Mutations in an antibody Fv modelled against a DUF2384 domain-containing protein

The target was the DUF2384 domain-containing protein of Dyella solisilvae.

Target sequence: MPHQNEFPSTDFARKARSPMADLDRVILAASEVALDRRKVMEWLEEPLAAFRGKTPLQLVAEGQADDLLAYIASVESGFVG

Starting Fv, with VH and VL each numbered sequentially: VH: QVQLVQSGAEVKKPGSSVKVSCKASGGTINDYKISWVRQAPGQGLEWMGWIVAILDLTNYAQKFQGRVIITADESSNTAYMELNSLKSEDTAVYYCAKGKLKYRGGVISLRFSDLDIWGQGTMVTVSS VL: DIVLTQTPLSLPVSLGDQASISCRSSQSLLYDPEIKPVHWYLQKPGQSPKLLIYKASNRASGVPDRFSGSGSGTDFTLKISRVEAEDLGVYFCSQDVLGLVITFGAGTKLELK

Modelled complex:
Amino acid sequence: MPHQNEFPSTDFARKARSPMADLDRVILAASEVALDRRKVMEWLEEPLAAFRGKTPLQLVAEGQADDLLAYIASVESGFVG
Amino acid sequence: QVQLVQSGAEVKKPGSSVKVSCKASGGTINDYKISWVRQAPGQGLEWMGWIVAILDLTNYAQKFQGRVIITADESSNTAYMELNSLKSEDTAVYYCAKGKLKYRGGVISLRFSDLDIWGQGTMVTVSS
Amino acid sequence: DIVLTQTPLSLPVSLGDQASISCRSSQSLLYDPEIKPVHWYLQKPGQSPKLLIYKASNRASGVPDRFSGSGSGTDFTLKISRVEAEDLGVYFCSQDVLGLVITFGAGTKLELK
Repeated sequence: MPHQNEFPSTDFARKARSPMADLDRVILAASEVALDRRKVMEWLEEPLAAFRGKTPLQLVAEGQADDLLAYIASVESGFVG
Repeated sequence: QVQLVQSGAEVKKPGSSVKVSCKASGGTINDYKISWVRQAPGQGLEWMGWIVAILDLTNYAQKFQGRVIITADESSNTAYMELNSLKSEDTAVYYCAKGKLKYRGGVISLRFSDLDIWGQGTMVTVSS
Repeated sequence: DIVLTQTPLSLPVSLGDQASISCRSSQSLLYDPEIKPVHWYLQKPGQSPKLLIYKASNRASGVPDRFSGSGSGTDFTLKISRVEAEDLGVYFCSQDVLGLVITFGAGTKLELK
């Protein structure tokens, strides 16, 4: 993982992260599971039980995109039906 | 009728911090998505971030991450924007502005940030 | 990040003229094909910005019907059919991305010749 081999503090890496980049990463990951872009857009505002009813869009806004990406990877077949 | 009233002008030294308040009247802050937007003299508008107070949820523009803190206090019906480590380039009028929260499927929707009501602006001058 | 390019930056007019202001996004704004997340504001001299048009074509409350908005994809337009003195000021377009991020254009100053 080339981005994991940085020596700068994790605080700097988090501060440099863009909400747009996080959103793009989540949309890309969800799109690989679901072939319908409209379903991905609808899913972005569906509450997730795994995250206490928070939506994917709320999780991105909170800076939790990495956790959401891990979730997407773990539930591939059930994602965005 | 909803109004947003901001705190008064401030003069600051480089390296200090400023905290601007935005008090809502004619409505409750829990119904709004409050954005902070600044305008340097003779320049355009620059979005800094927003808060959805009822969700305790903030989002910041990447340029301001690590320097800006946006908060809200329901009991005083007031939102705040604090900008740290001030530089001369931070000299600007700072506006708060609101968008209406909508529900979709029983959940608050974050979509759309059209800003229908703006505060009067707070001039912050950063000089040596 | 998305860049919004407004043209022209300065638009000199005579009262009664038609005026047209363009806002072009560096990337498509169609994450949802039914959503046009471009909004227009007018900032008159010495005042806060005021919302004119939301979601590309909807007039905000109290906005005269001489203002109209249109567009899709990356290209959006604000038109004023007959410019009045109260319309002078700086016009900004903005784009939001699913409500997460807001970007503003640089502004178009509508001014008398």

All structures and binding effects described here, however plausible, were computed rather than measured.

1. The first candidate carried VL L100D, in CDR-L3, where the leucine had packed against target L23, L57 and A61. The modelled interaction became much weaker than in the starting design, which remained the current lead. No reliable binding pose emerged, probably because a charged carboxylate is costly to bury among nonpolar side chains.

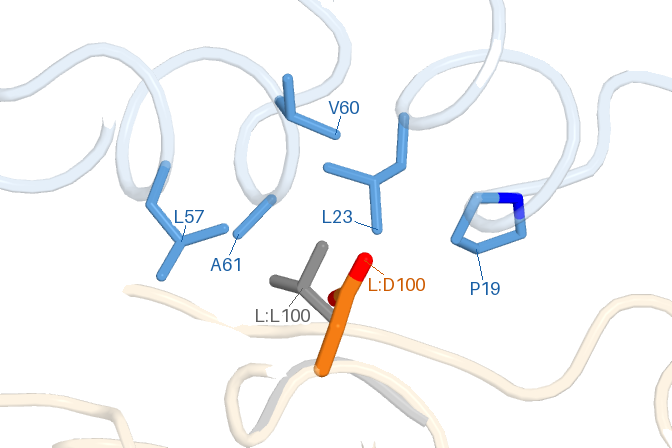
VL L100D overlaid on the earlier pose near target L23, L57 and A61, with the old side chain gray, the new one orange and target residues blue. Only one of the repeated predictions is pictured each time, with dashes for its possible hydrogen bonds; only those that persist from model to model count as bonds in the text.

2. In VH S109A + VL L98R, the CDR-H3 serine had hydrogen-bonded to target E45, and the CDR-L3 leucine had rested on target L23, M41 and L57. The modelled interface deteriorated sharply, and the candidate was dropped. Its placement on the target was uncertain. Removing a hydroxyl and bringing a charge into a hydrophobic patch could each have contributed.

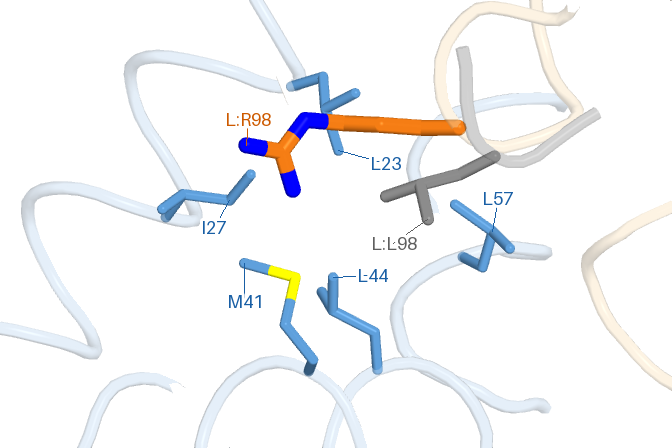
VL L98R overlaid on the earlier pose near target L23, M41 and L57.

3. VL I35Y changed a CDR-L1 residue with no consistent target contact. The modelled interaction was essentially unchanged, and the current lead was retained. The tyrosine found no steady partner either, which may explain its neutrality, although VH L57 lost its packing on target Q58 and VH Q62 its packing on target S18.

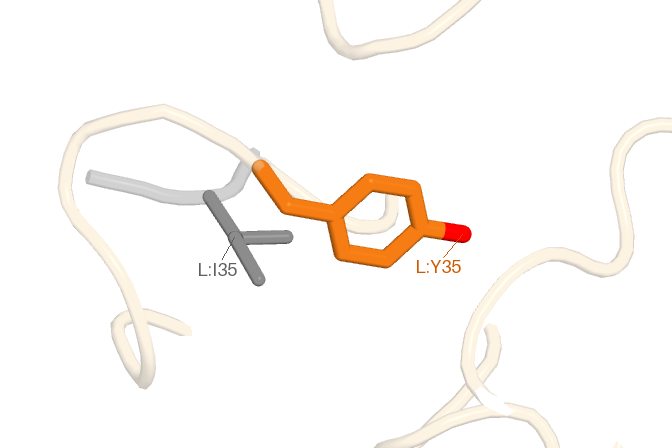
VL I35Y, with no target residue near enough to be drawn.

4. The next candidate combined VH L110F + VL Y31K. The CDR-H3 leucine had packed on target L57 and Q58 and made a backbone hydrogen bond to target E45; the CDR-L1 tyrosine had hydrogen-bonded to target D24 and lain against target I27 and M41. The modelled interface held about level, and neither mutation was kept. Phenylalanine preserved the packing without the hydrogen bond, while lysine made no steady contact. New packing by VL L29, L30 and I35, on target L28, I27 and M41 respectively, may have compensated.

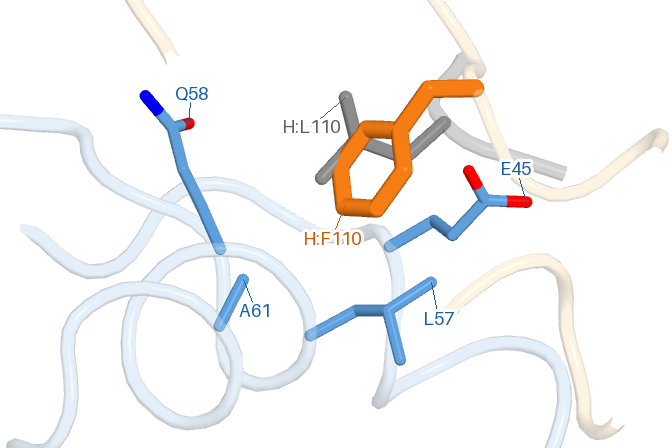
VH L110F beside target E45, L57, Q58 and A61.

5. VH L110A + VL V101E replaced the same leucine, which lay on target L57 and Q58, and a CDR-L3 valine that touched target M20. The result was a far weaker modelled interaction, leaving the current lead in place. The Fv had no dependable pose. Alanine offers little packing surface and glutamate is a poor partner for methionine, so either change might have been responsible.

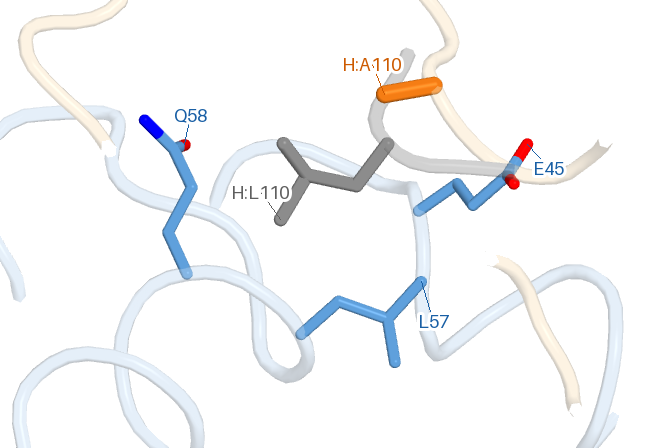
VH L110A with target E45, L57 and Q58.

6. VL L29E placed an acid at a CDR-L1 position that had no regular contact with the target. The modelled interaction stayed about the same, and the mutation was not adopted. Glutamate also stayed clear of the target, suggesting that charge was tolerated outside the contact surface.

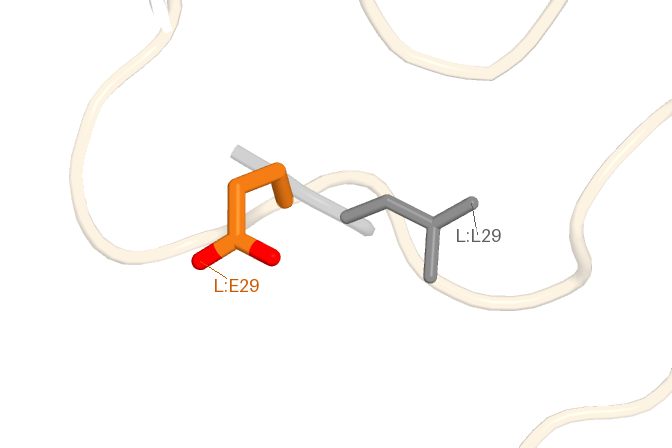
VL L29E, with no target residue within drawing range.

7. VH N59K + VH L110S altered a CDR-H2 asparagine that packed on target A61 and the leucine next to target L57 and Q58. A large deterioration of the modelled interface followed, and the pair was discarded. No pose could be assigned with confidence. Serine presumably could not replace the leucine's nonpolar bulk, but the long, charged lysine may also have fitted poorly.

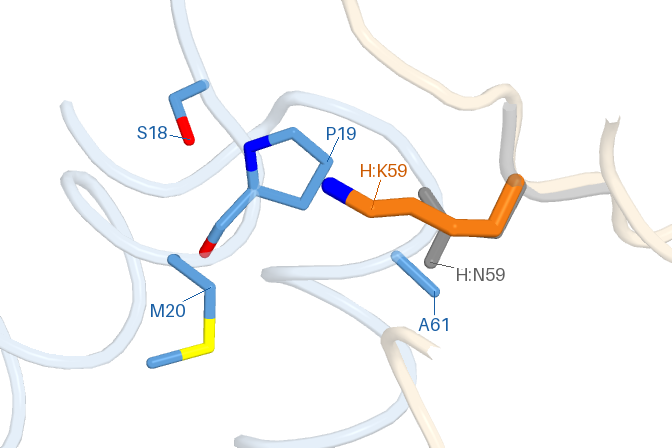
VH N59K overlaid on the earlier pose near target S18, P19, M20 and A61.

8. VL K36M exchanged a CDR-L1 lysine, which had no steady target contact, for an uncharged residue of similar length. The modelled interaction grew stronger, and this candidate became the current lead. Methionine made no steady contact either, so direct packing did not explain the gain. An effect on loop conformation or local charge was possible.

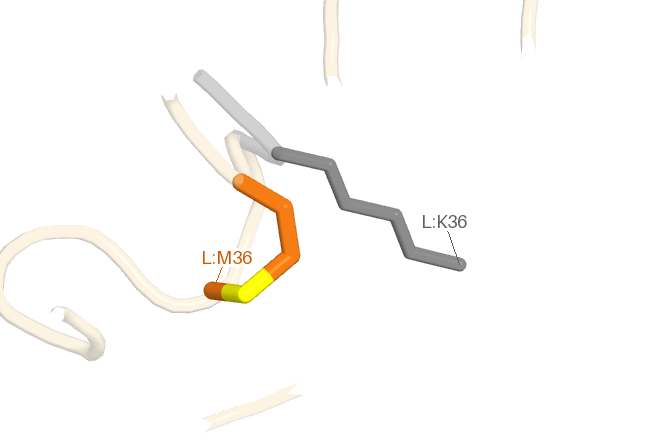
VL K36M, with no target residue close enough to appear.

9. In VH R111Q + VL L100Y, the CDR-H3 arginine had formed a salt bridge with target E45, and the leucine had sat against target L23, L57 and A61. The modelled interaction weakened greatly relative to the current lead, which was kept. No trustworthy pose was obtained. Glutamine cannot form a salt bridge, and tyrosine may have been too large or polar for the leucine's site; the two effects could not be separated.

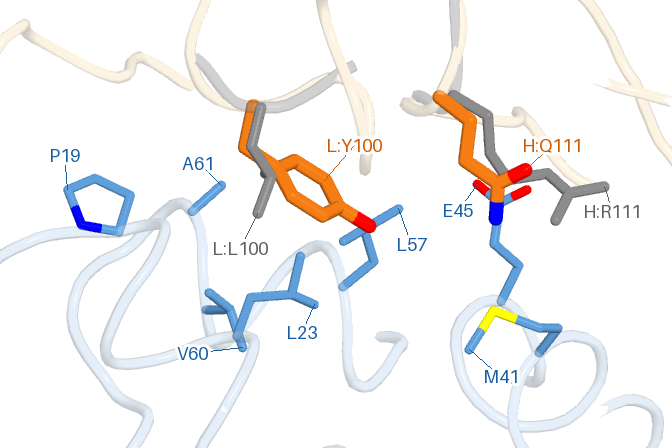
VL L100Y + VH R111Q overlaid on the earlier pose near target L23, E45, L57 and A61.

10. VH Y103K + VL L29E changed residues in CDR-H3 and CDR-L1, neither of which had consistently touched the target. The modelled interface improved, and both mutations entered the current lead. The lysine had no steady contact, while the glutamate only grazed target R37. VL I35 gained packing on target M41, whereas VL L98 lost it, and VL Y31 lost its contacts with target D24 and I27. Attraction to target R37 may have helped, but L29E alone had been neutral in an earlier background, and the contacts gave no clear explanation.

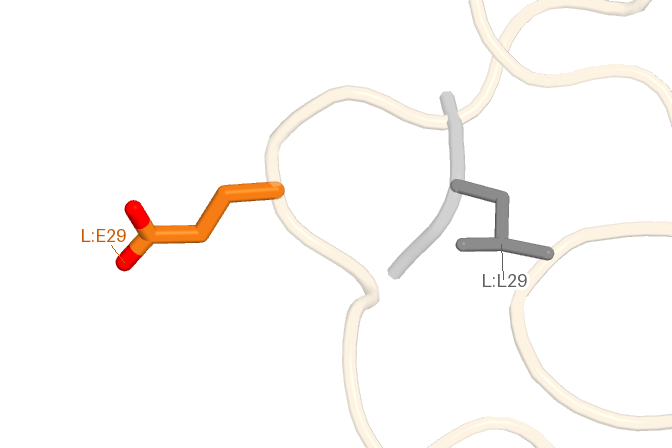
VL L29E, with the old binder overlaid on the new pose and no target residue near enough to be drawn.

11. VH W50M + VH N59D modified two CDR-H2 residues that packed on target A61, the asparagine also touching target P19. This candidate had a markedly weaker modelled interaction and was set aside. Its binding pose was unresolved. Loss of the broad tryptophan ring, a new charge beside nonpolar residues, or both could have unsettled this part of the interface.

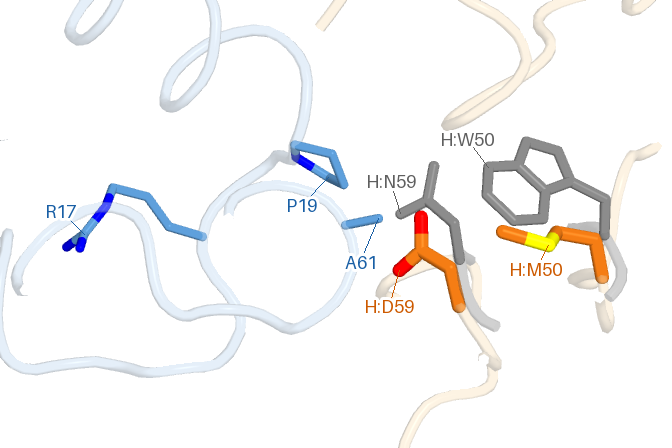
VH N59D + VH W50M near target R17, P19 and A61.

12. VL D32S + VL I35Y lay within CDR-L1, where the aspartate had no steady contact and the isoleucine now packed on target M41. The modelled interaction became stronger, making this candidate the current lead. Tyrosine kept the packing on target M41, and serine had no regular partner. VL L30 gained packing on target D24 and L28 and a backbone hydrogen bond to target R37, while VH R111 lost its salt bridge to target E45 and its hydrogen bond to the target M41 backbone. The loop may have settled more favorably, although neither mutation could be credited alone; I35Y had earlier been neutral by itself.

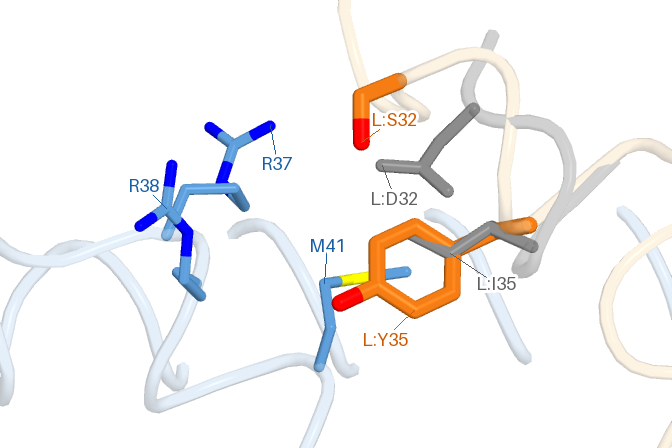
VL I35Y + VL D32S near target R37, R38 and M41.

13. VH L55W + VL E29S replaced two peripheral residues: the CDR-H2 leucine had only brushed target Q58, and the glutamate target R37. The modelled interface deteriorated substantially, so the current lead stood. Tryptophan packed on target Q58, serine made no steady contact, and VH R104 gained a salt bridge to target E42. However, VH L57 lost contact with target Q58, and VH Q62 with target A16. The larger ring may have displaced its neighbor, though removing the acid could also have mattered.

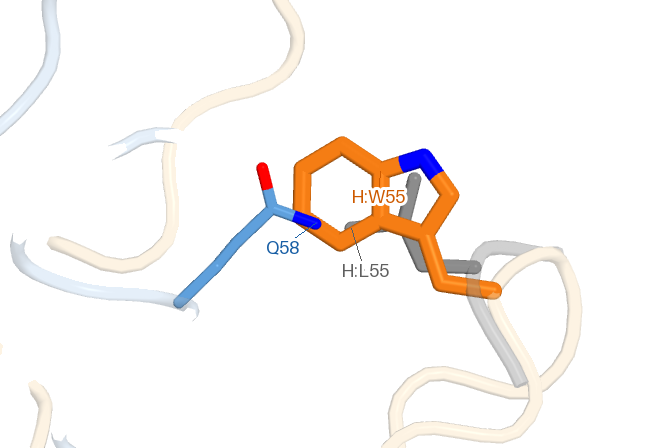
VH L55W beside target Q58.

14. VL L100F + VL V101T altered adjacent CDR-L3 residues. Both had touched target P19, and the leucine also target L23, L57 and A61. The modelled interaction was much weaker, and the candidate was rejected. Phenylalanine kept the leucine's partners and added target M20 and V60, while threonine packed on target M20. Meanwhile, VH V107 reached target T55, but VH W50 and N59 lost target A61, and VH Q62 lost its hydrogen bond to the target A16 backbone. The ring may have gained its contacts by pushing VH aside, although the threonine's role was not isolated.

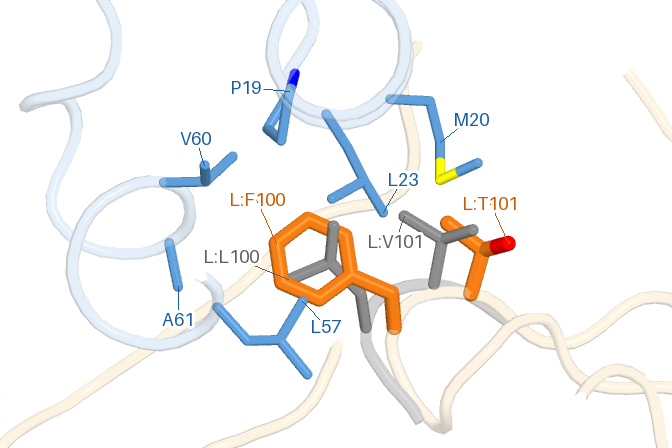
VL L100F + VL V101T among target P19, M20, L23, L57, V60 and A61.

15. VH L110N + VL V97K replaced the leucine that contacted target E45, L57 and Q58, and a CDR-L3 valine lying on target M20. The modelled interface deteriorated severely, and neither mutation was carried forward. No credible pose remained. Both mutations put polar groups where nonpolar side chains had packed, and either may have been disruptive.

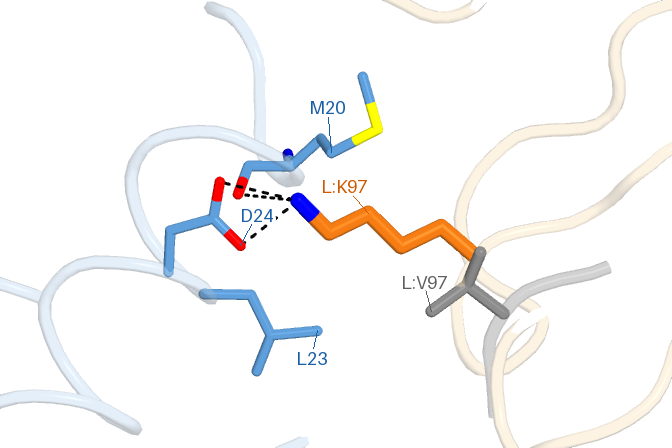
VL V97K near target M20, L23 and D24.

16. In VL Y31L + VL V97G, the tyrosine had hydrogen-bonded to target D24 and packed on target M20, L23, I27 and M41; the valine had touched target M20. The modelled interaction became far weaker, and the current lead was unchanged. Leucine retained only target M41, glycine scarcely reached target M20, and VH Q62 lost its packing on target R17. Reduced coverage around target M20 was a plausible cause. Because candidate 4 had tolerated losing the tyrosine, that loss alone was not necessarily decisive.

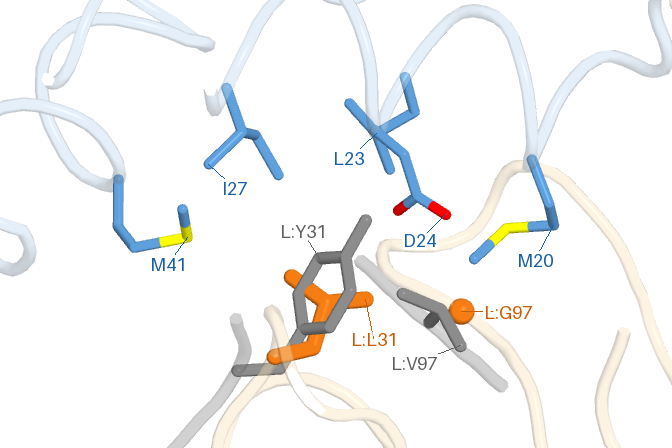
VL Y31L + VL V97G near target M20, L23, D24, I27 and M41.

The best design overall was candidate 12, carrying VH Y103K + VL L29E + VL D32S + VL I35Y + VL K36M. Its modelled interaction was far stronger than that of the starting Fv, and its interface was predicted with confidence.

Final Fv: VH: QVQLVQSGAEVKKPGSSVKVSCKASGGTINDYKISWVRQAPGQGLEWMGWIVAILDLTNYAQKFQGRVIITADESSNTAYMELNSLKSEDTAVYYCAKGKLKKRGGVISLRFSDLDIWGQGTMVTVSS VL: DIVLTQTPLSLPVSLGDQASISCRSSQSELYSPEYMPVHWYLQKPGQSPKLLIYKASNRASGVPDRFSGSGSGTDFTLKISRVEAEDLGVYFCSQDVLGLVITFGAGTKLELK

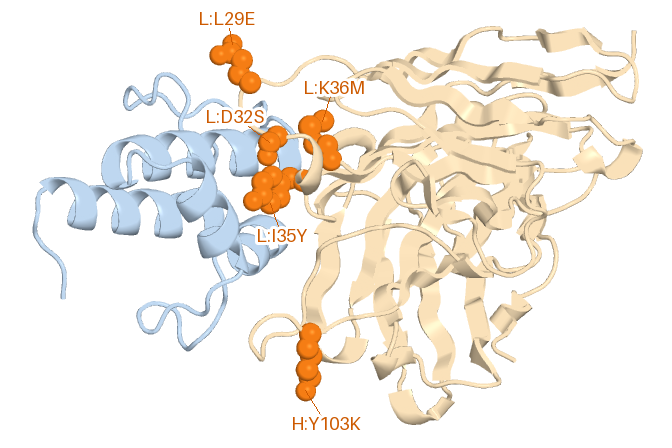
The whole final complex, with the target pale blue, the binder pale orange and side chains that differ from the start as orange spheres.

Taken together, the predictions favored nonpolar coverage of target P19, M20, L23, M41, L57 and A61. In CDR-L3, this meant leucine at VL 98 and 100 and valine at VL 97 and 101. They favored a large hydrophobic residue at VH 110, against target L57 and Q58, with VH W50, L57 and N59 preserved around target A61. At the polar margins, the favored arrangement kept VH S109 and the VH L110 backbone hydrogen-bonded to target E45, VH R111 packed alongside, and VL Y31 bonded to target D24. Gains came from CDR-L1 and one accompanying CDR-H3 mutation, at positions that had initially made no steady contact.

The predictions argued against charge in the CDR-L3 hydrophobic patch, aromatic rings at VL 100, and small or polar residues at VH 110. Of these, only VL L100D was tested alone, so the other cautions rested on paired mutations.